# Substitutions in an antibody Fv modelled against YaaA

The target was the S4 domain-containing protein YaaA.

Target sequence: MTIQDLTIKEAYITLNQALKELGYISTGGQAKWYLQEFPVKLNDELENRRGKKLYPGDIVNINGDLIQIKD

Starting Fv, with VH and VL each numbered sequentially: VH: QVQLVQSGAEVKKPGASVKVSCKGSGYDFSEGVLHWVRQAPGQRLEWIGEIYPGESVTKYNQKFKGRVTLTVDISASTAYMELSSLRSEDTAVYYCARPEYFEMKEIWGQGTLVTVSS VL: DVVMTQSPLSLPVTPGEPASISCRSSQSLLDEDGNNLLNWYLQKPGQSPQLLIYGASDRASGVPDRFSGSGSGTDFTLKISRVEAEDVGVYYCMQDSDDTPTFGQGTKVEIK

The two are predicted to dock like this:
Amino acid sequence: MTIQDLTIKEAYITLNQALKELGYISTGGQAKWYLQEFPVKLNDELENRRGKKLYPGDIVNINGDLIQIKD
Amino acid sequence: QVQLVQSGAEVKKPGASVKVSCKGSGYDFSEGVLHWVRQAPGQRLEWIGEIYPGESVTKYNQKFKGRVTLTVDISASTAYMELSSLRSEDTAVYYCARPEYFEMKEIWGQGTLVTVSS
Amino acid sequence: DVVMTQSPLSLPVTPGEPASISCRSSQSLLDEDGNNLLNWYLQKPGQSPQLLIYGASDRASGVPDRFSGSGSGTDFTLKISRVEAEDVGVYYCMQDSDDTPTFGQGTKVEIK
Repeated sequence: MTIQDLTIKEAYITLNQALKELGYISTGGQAKWYLQEFPVKLNDELENRRGKKLYPGDIVNINGDLIQIKD
Repeated sequence: QVQLVQSGAEVKKPGASVKVSCKGSGYDFSEGVLHWVRQAPGQRLEWIGEIYPGESVTKYNQKFKGRVTLTVDISASTAYMELSSLRSEDTAVYYCARPEYFEMKEIWGQGTLVTVSS
Repeated sequence: DVVMTQSPLSLPVTPGEPASISCRSSQSLLDEDGNNLLNWYLQKPGQSPQLLIYGASDRASGVPDRFSGSGSGTDFTLKISRVEAEDVGVYYCMQDSDDTPTFGQGTKVEIK
């Protein structure tokens, strides 16, 4: 399986920011639209809220890609 | 090509229930969300709720909670909206709709007229 | 619920002339990252609604560049630079910033 790290400088990153930084969306305004077709799994639970805060240690499954949030 | 095809018009009496179907084709029906929206004659569009068919997760506009039920039959690629305890103000065209992110558009069903008259 | 208010509610136009529709929300539609969660739809006579603009200013696929959206926070505008006969119908703004999307009253655009 593909596991990728996303290193953040702040205490958290929003799901919107993560999707944009990782290249799943081109603009932040697309996040809600993207998540309505491709909701993510945050620590194995469905998450579709663009403002959801992701903290170091979180694992997000975005369309089959496993992303670990790191500090 | 993605399509949403809805069931035909319905005429109901106050107090009855109606069940509108929305059949999807051209995509994986278990992926993403399906929205339900209605429009009474001469009125604005009104969001009813949504369902994620693959997860069977629903969310309802609080205005309709208790009277509306959204369900799916994945094997038939069909979603259903059931509205109970009908009133004359429920007369409207009912739509199903979904996003197509990579095509940068939305797909809407053709609409289903539900008429509630005594 | 967020209340969406459109003006004008009726807009007769002459083909080839510009048109402008205003939409105001009862609270800001900006998210934490500076995105405006406002869409514009056109419902042509006898048809289902179709998405024109998302994110206040981004055109949906296949939408002609004579359609443009602008504004931020609570005040938004849809402009049609040169109205064509196929542009007639009812235009709706919609906010998608909270758990319950809500629409404006609609602006009926018709040829005078």

All structures and binding effects described here were predicted by computation, and none was measured experimentally.

## VH glutamate 100 to glutamine

Changing VH glutamate 100 to glutamine was predicted to be neutral. The glutamate, in CDR-H3, lay near the like charge of target Glu37, whereas glutamine only grazed target Trp33 and Glu37. Removing the apparent repulsion was not enough by itself, and the starting Fv remained the working design.

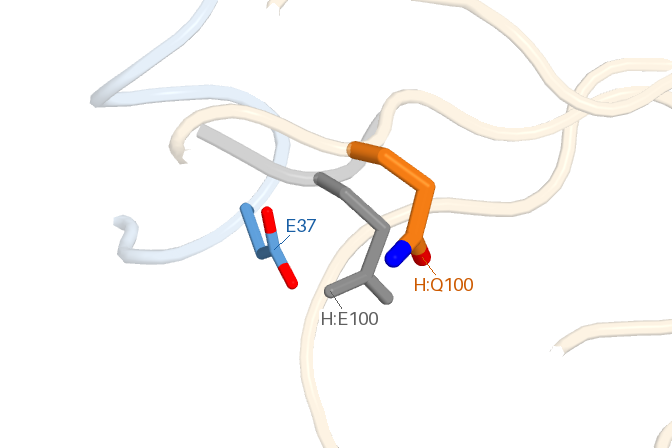
VH glutamate 100 to glutamine beside target Glu37, with the old side chain gray, the new one orange and the target blue. These views use one predicted model apiece and draw its polar contacts as dashes; the discussion ignores those that don't recur across predictions.

## VH lysine 105 to tryptophan and VL aspartate 31 to glutamine

Pairing VH Trp105 with VL Gln31 gave a large predicted loss, and neither was kept. VH Lys105 had made only marginal contact with target Trp33, while VL Asp31 had formed a salt bridge with target Arg50. The mutant could not be placed reliably on the target, leaving the cause unresolved.

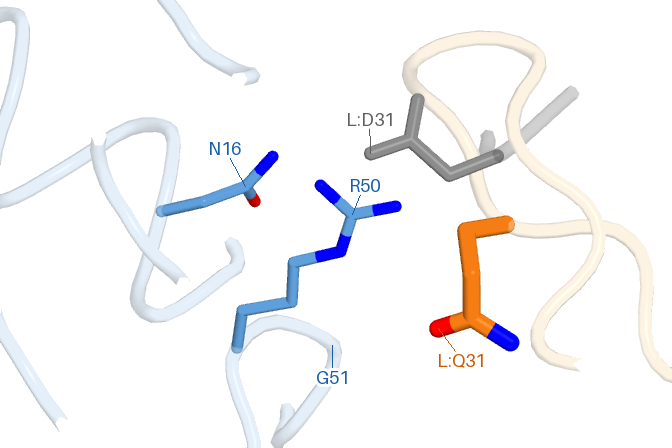
VL aspartate 31 to glutamine, with target Asn16, Arg50 and Gly51.

## VL glutamate 32 to isoleucine

Isoleucine at VL 32 left predicted affinity essentially unchanged. The CDR-L1 glutamate had only brushed target Tyr12 and Thr14. Isoleucine packed against that tyrosine, and VL Asn35 gained contact with target Arg50, but the added packing brought no evident advantage and the substitution was dropped.

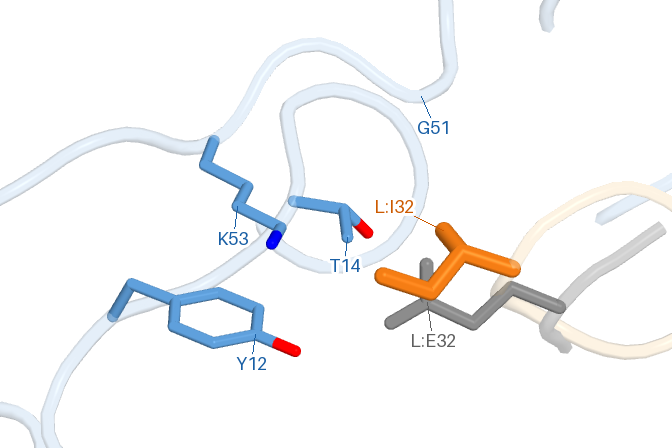
VL glutamate 32 to isoleucine, with target Tyr12, Thr14, Gly51 and Lys53.

## VL tyrosine 54 to leucine and VL aspartate 96 to tyrosine

Predicted affinity was lower with VL Leu54 and Tyr96, and the pair was discarded. VL Tyr54, in the framework, had hydrogen-bonded to target Gln30 and rested against Trp33. VL Asp96, in CDR-L3, had held target Lys32 through packing, a backbone hydrogen bond and a salt bridge that tyrosine could not supply. No dependable model of the mutant complex showed which change mattered.

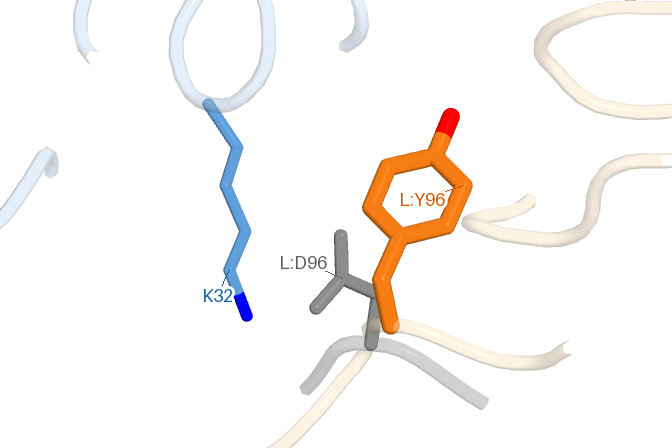
VL aspartate 96 to tyrosine, with target Lys32.

## VH glutamate 100 to valine and VL tyrosine 54 to leucine

The mutant carrying VH Val100 and VL Leu54 was predicted to be neutral and was not retained. Valine scarcely reached target Trp33 and Glu37, while leucine kept the packing against target Trp33 but lost the hydrogen bond to Gln30. That bond therefore seemed dispensable, implicating VL Tyr96 in the preceding loss, although compensation by the valine was not excluded.

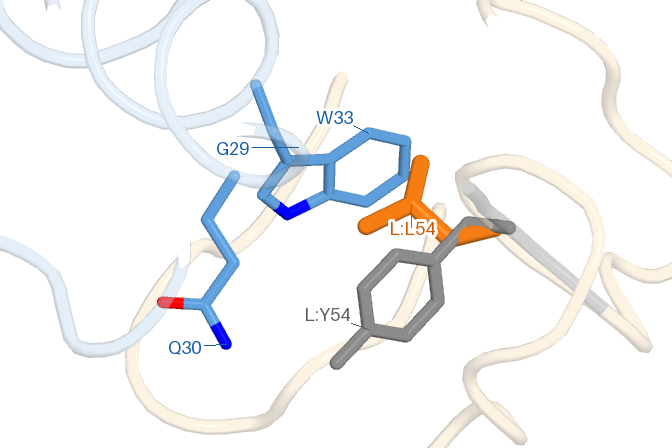
VL tyrosine 54 to leucine, with target Gly29, Gln30 and Trp33.

## VH tyrosine 52 to phenylalanine

Phenylalanine at VH 52 was not expected to alter affinity, and tyrosine stayed. This CDR-H2 ring still packed against target Gln36, Pro39 and Asn48 but no longer hydrogen-bonded to the asparagine, and VH Tyr101 lost its packing against target Gln30. The hydroxyl apparently contributed little.

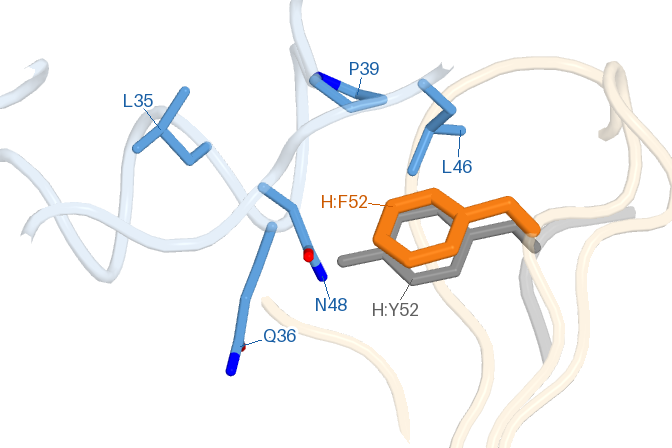
VH tyrosine 52 to phenylalanine, with target Gln36, Pro39 and Asn48.

## VH phenylalanine 102 to valine

Valine at VH 102 produced neither a predicted gain nor a loss and was not adopted. The CDR-H3 phenylalanine had leaned on target Phe38, whereas the smaller valine merely skirted target Glu37. This aromatic contact thus appeared to be of minor importance.

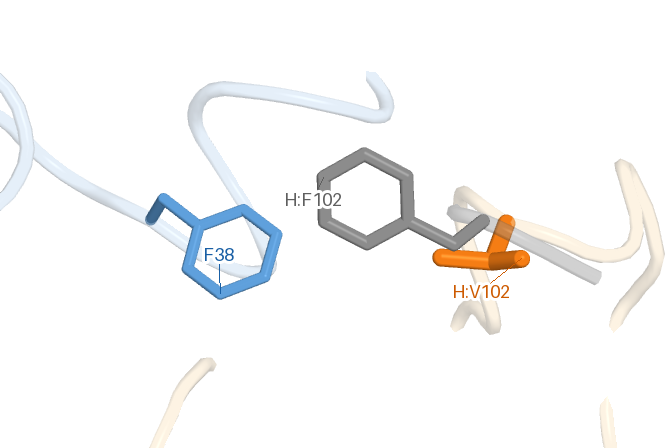
VH phenylalanine 102 to valine, with target Phe38.

## VH valine 33 to phenylalanine and VH glutamate 100 to glutamine

Predicted affinity was higher with VH Phe33 and Gln100, and this mutant became the working design. In CDR-H1, phenylalanine preserved valine's main-chain hydrogen bond and packing with target Gln36 while extending to Pro39 and Asn48. Glutamine again removed the like charge near target Glu37.

Nearby, VH Tyr52 gave up its packing against target Gln36 and its hydrogen bond to Asn48, and VH Glu55 traded contact with target Leu46 for a salt bridge to Lys41. Because VH Gln100 alone had been neutral, the gain probably depended on the larger ring covering more of the target, though the substitutions may have cooperated.

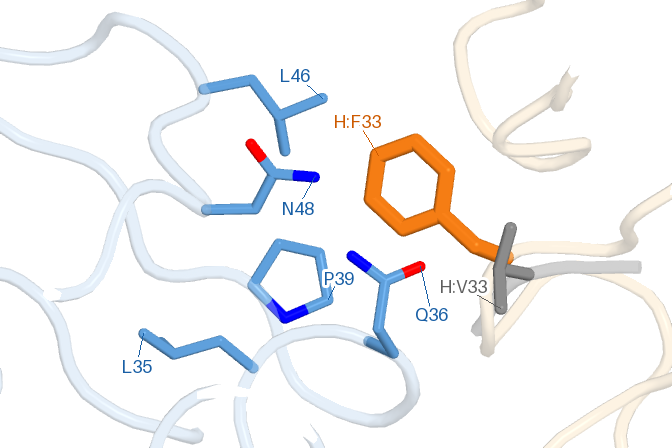
VH valine 33 to phenylalanine, with target Gln36, Pro39, Leu46 and Asn48.

## VL aspartate 31 to tryptophan

Tryptophan at VL 31 was predicted to be neutral and was set aside. It replaced the salt bridge to target Arg50 with packing against Arg50 and Gly51. VL Asp33 took up a bridge to that arginine, possibly compensating. Elsewhere, added packing against target Leu46 and Trp33 accompanied lost hydrogen bonds to target Tyr12, Thr14 and Gln30.

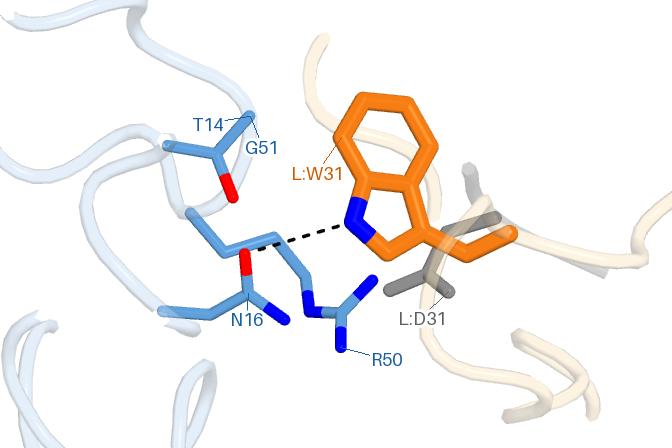
VL aspartate 31 to tryptophan, with target Thr14, Asn16, Arg50 and Gly51.

## VL proline 101 to glutamate

Glutamate at VL 101 gave a large predicted gain and entered the working design. The CDR-L3 proline had made no consistent contact, whereas glutamate formed a salt bridge with target Lys32. In addition, VL Asp96 gained a salt bridge to target Arg50, VL Asp98 packed against target Arg49, and VH Phe33 reached target Leu46. The extra carboxylate plausibly complemented this basic patch, and removing proline may also have let the loop settle against it.

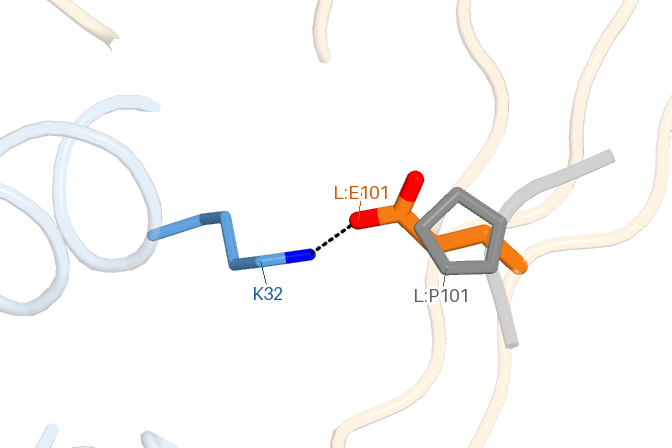
VL proline 101 to glutamate, with target Lys32.

## VH lysine 105 to tryptophan

On its own, VH Trp105 was expected to reduce affinity sharply and was rejected. Like the CDR-H3 lysine, it hardly touched target Trp33. Packing was lost between VH Phe33 and target Pro39 and between VL Glu32 and target Thr14, while contacts formed with target Glu37 and Asn16. These shifts did not explain so large a loss, but the substitution may have accounted for the earlier result alongside VL Gln31.

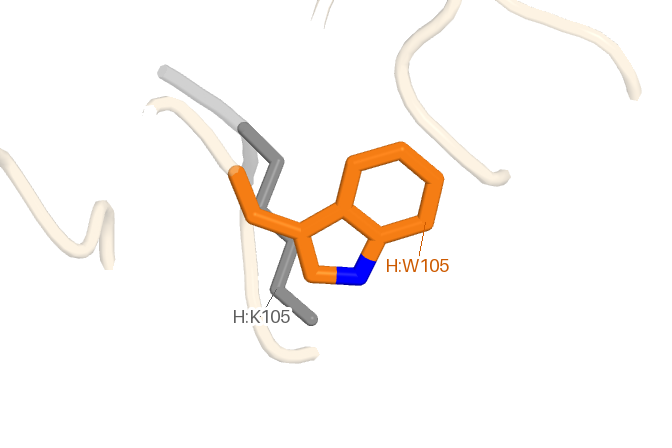
VH lysine 105 to tryptophan, with no target residue near enough to be drawn.

## VL serine 97 to aspartate

Predicted affinity stayed about the same with aspartate at VL 97, so serine was kept. Serine had lightly touched target Lys32, aspartate found no steady partner, and VH Tyr101 lost its packing against target Gln30. Extra negative charge in CDR-L3 seemed useful only where it could reach a basic side chain.

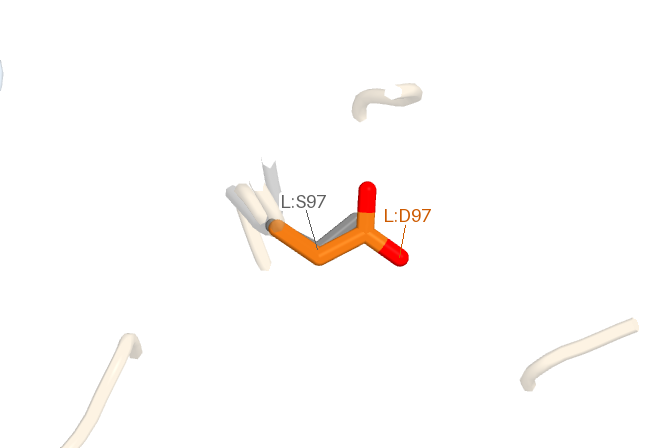
VL serine 97 to aspartate, with no target residue close enough to show.

## VL glutamate 32 to threonine

Threonine at VL 32 was predicted to be neutral and was not carried forward. In the working design, glutamate hydrogen-bonded to target Tyr12 and packed against Tyr12 and Thr14, while threonine retained only a glancing contact with the latter. As with isoleucine, the result suggested a tolerant position.

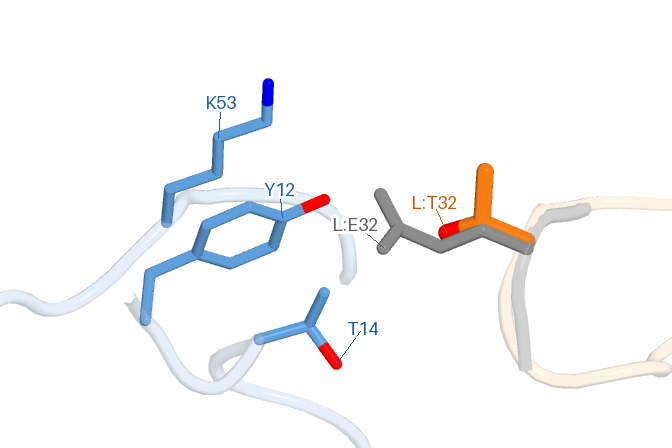
VL glutamate 32 to threonine, with target Tyr12, Thr14 and Lys53.

## VL aspartate 33 to threonine and VL aspartate 98 to threonine

Threonines at VL 33 and 98 made predicted affinity much lower, and both aspartates were retained. VL Asp98 had packed against target Arg49 and Arg50, hydrogen-bonded to the backbone of Arg50 and Gly51, and formed a salt bridge with Arg50. Threonine kept none of this.

VL residue 33 exchanged its hydrogen bond and packing with target Thr14 for contact with Gln17, and other binder residues lost hydrogen bonds to target Tyr12 and Tyr24. Disengagement from the arginine-bearing loop was a plausible cause, but neither substitution was examined alone.

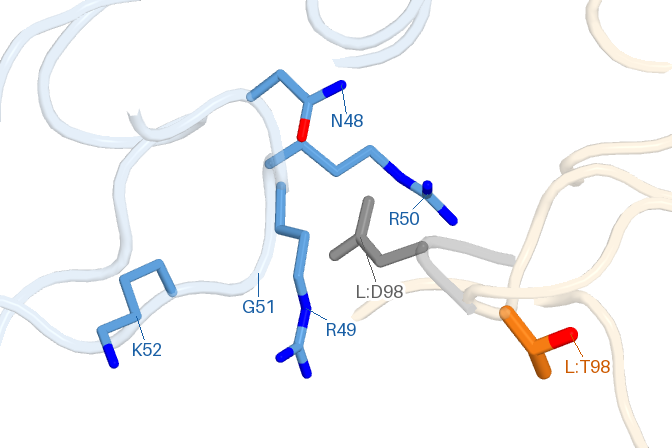
VL aspartate 98 to threonine, with target Arg49, Arg50 and Gly51.

## VL aspartate 58 to lysine and VL aspartate 96 to serine

The combination of VL Lys58 and Ser96 was predicted to be deleterious and was not kept. Either residue at VL 58, in CDR-L2, barely reached target Thr27. At VL 96, serine hydrogen-bonded to target Lys32 but lacked aspartate's salt bridges to Lys32 and Arg50. Loss of this charge pairing seemed the likelier cause, despite a new bridge from VL Asp31 to target Arg50, although the added lysine could also have contributed.

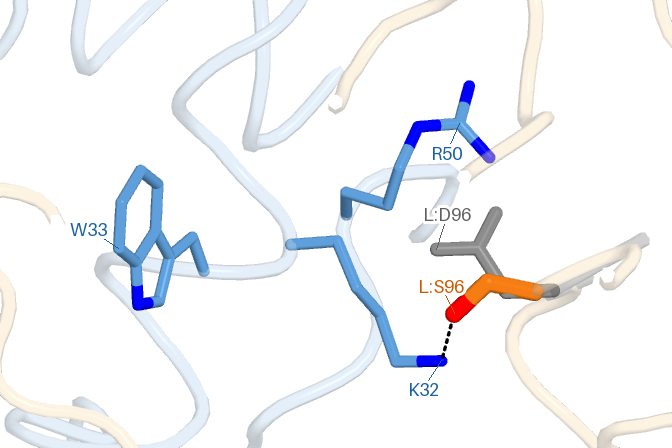
VL aspartate 96 to serine, with target Lys32, Trp33 and Arg50.

## VH glycine 32 to aspartate

Aspartate at VH 32 caused a large predicted loss, so glycine remained. This CDR-H1 glycine had formed a main-chain hydrogen bond with target Glu37, and the mutant had no reliably modelled binding mode. A side chain here may have crowded the close backbone approach, or its charge may have repelled the glutamate.

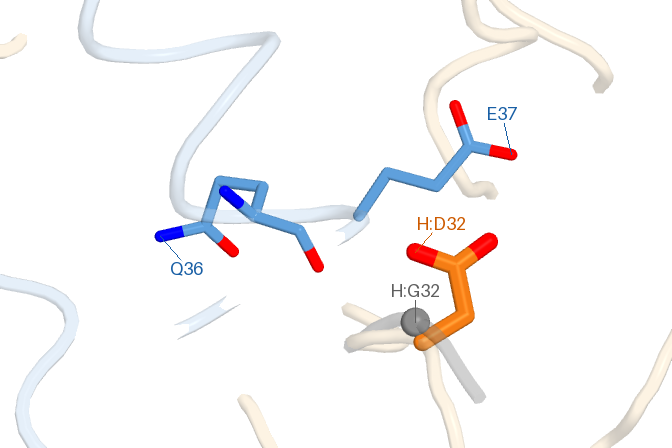
VH glycine 32 to aspartate, laid onto the working design's pose, with target Gln36 and Glu37.

## VH proline 99 to lysine

Lysine at VH 99 was expected to enhance affinity and joined the working design. It kept the CDR-H3 proline's packing against target Trp33 and Gln36 and extended to Lys32. VH Lys105 gained a backbone hydrogen bond to target Trp33, VL Asp31 a salt bridge to target Arg50, and VL Asp33 a hydrogen bond to target Asn16. Meanwhile, VL Asp96 released target Arg50 and VH Phe33 left target Leu46. As the new lysine formed no salt bridge with the target, its long aliphatic stem or freer backbone was a likelier explanation than its charge.

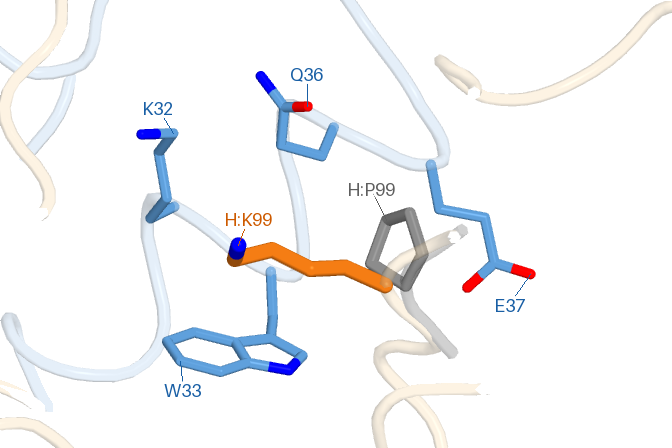
VH proline 99 to lysine, with target Lys32, Trp33, Gln36 and Glu37.

## The resulting design and the preferences of YaaA

The best design overall combined VH valine 33 to phenylalanine, VH proline 99 to lysine, VH glutamate 100 to glutamine and VL proline 101 to glutamate. Its predicted affinity was far higher than that of the starting Fv, and its interface was modelled with confidence.

Final sequence: VH: QVQLVQSGAEVKKPGASVKVSCKGSGYDFSEGFLHWVRQAPGQRLEWIGEIYPGESVTKYNQKFKGRVTLTVDISASTAYMELSSLRSEDTAVYYCARKQYFEMKEIWGQGTLVTVSS VL: DVVMTQSPLSLPVTPGEPASISCRSSQSLLDEDGNNLLNWYLQKPGQSPQLLIYGASDRASGVPDRFSGSGSGTDFTLKISRVEAEDVGVYYCMQDSDDTETFGQGTKVEIK

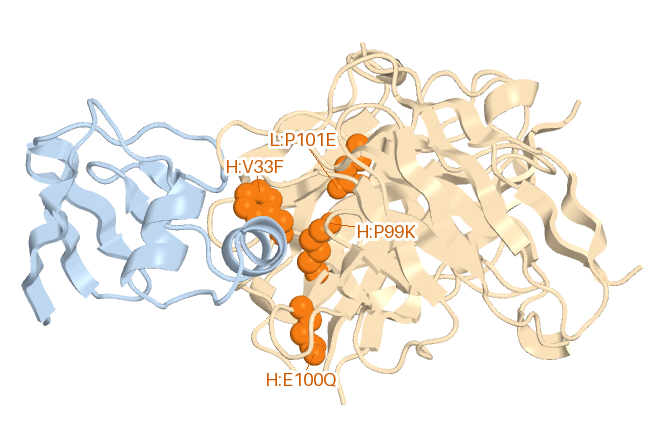
The final complex, with the target pale blue, the Fv pale orange and the substituted side chains as orange spheres.

The predictions favored close packing along the target helix bearing Trp33, Gln36 and Glu37. VH Tyr101 and Met104 and VL Leu51 and Tyr54 surrounded the tryptophan with aromatic and aliphatic groups, while VH His35 hydrogen-bonded to the glutamine and VH Arg98 paired with the glutamate. Among the residues compared, the models preferred glycine at VH 32, an aromatic ring at VH 33 reaching target Pro39 and Asn48, and the long, flexible lysine at VH 99.

They also favored well-placed acidic side chains facing target Lys32, Arg49 and Arg50, chiefly at VL 96, 98 and 101. Of these positions, only VL 101 was varied alone, and its salt bridge was not among the final model's contacts, so that pairing may not have been the whole source of its benefit.

The substitutions tried at VH 52 and 102 and VL 32 and 97 made little predicted difference. The models disfavored aspartate at VH 32, tryptophan at VH 105, and each paired substitution that removed a carboxylate from VL 96 or from VL 33 and 98.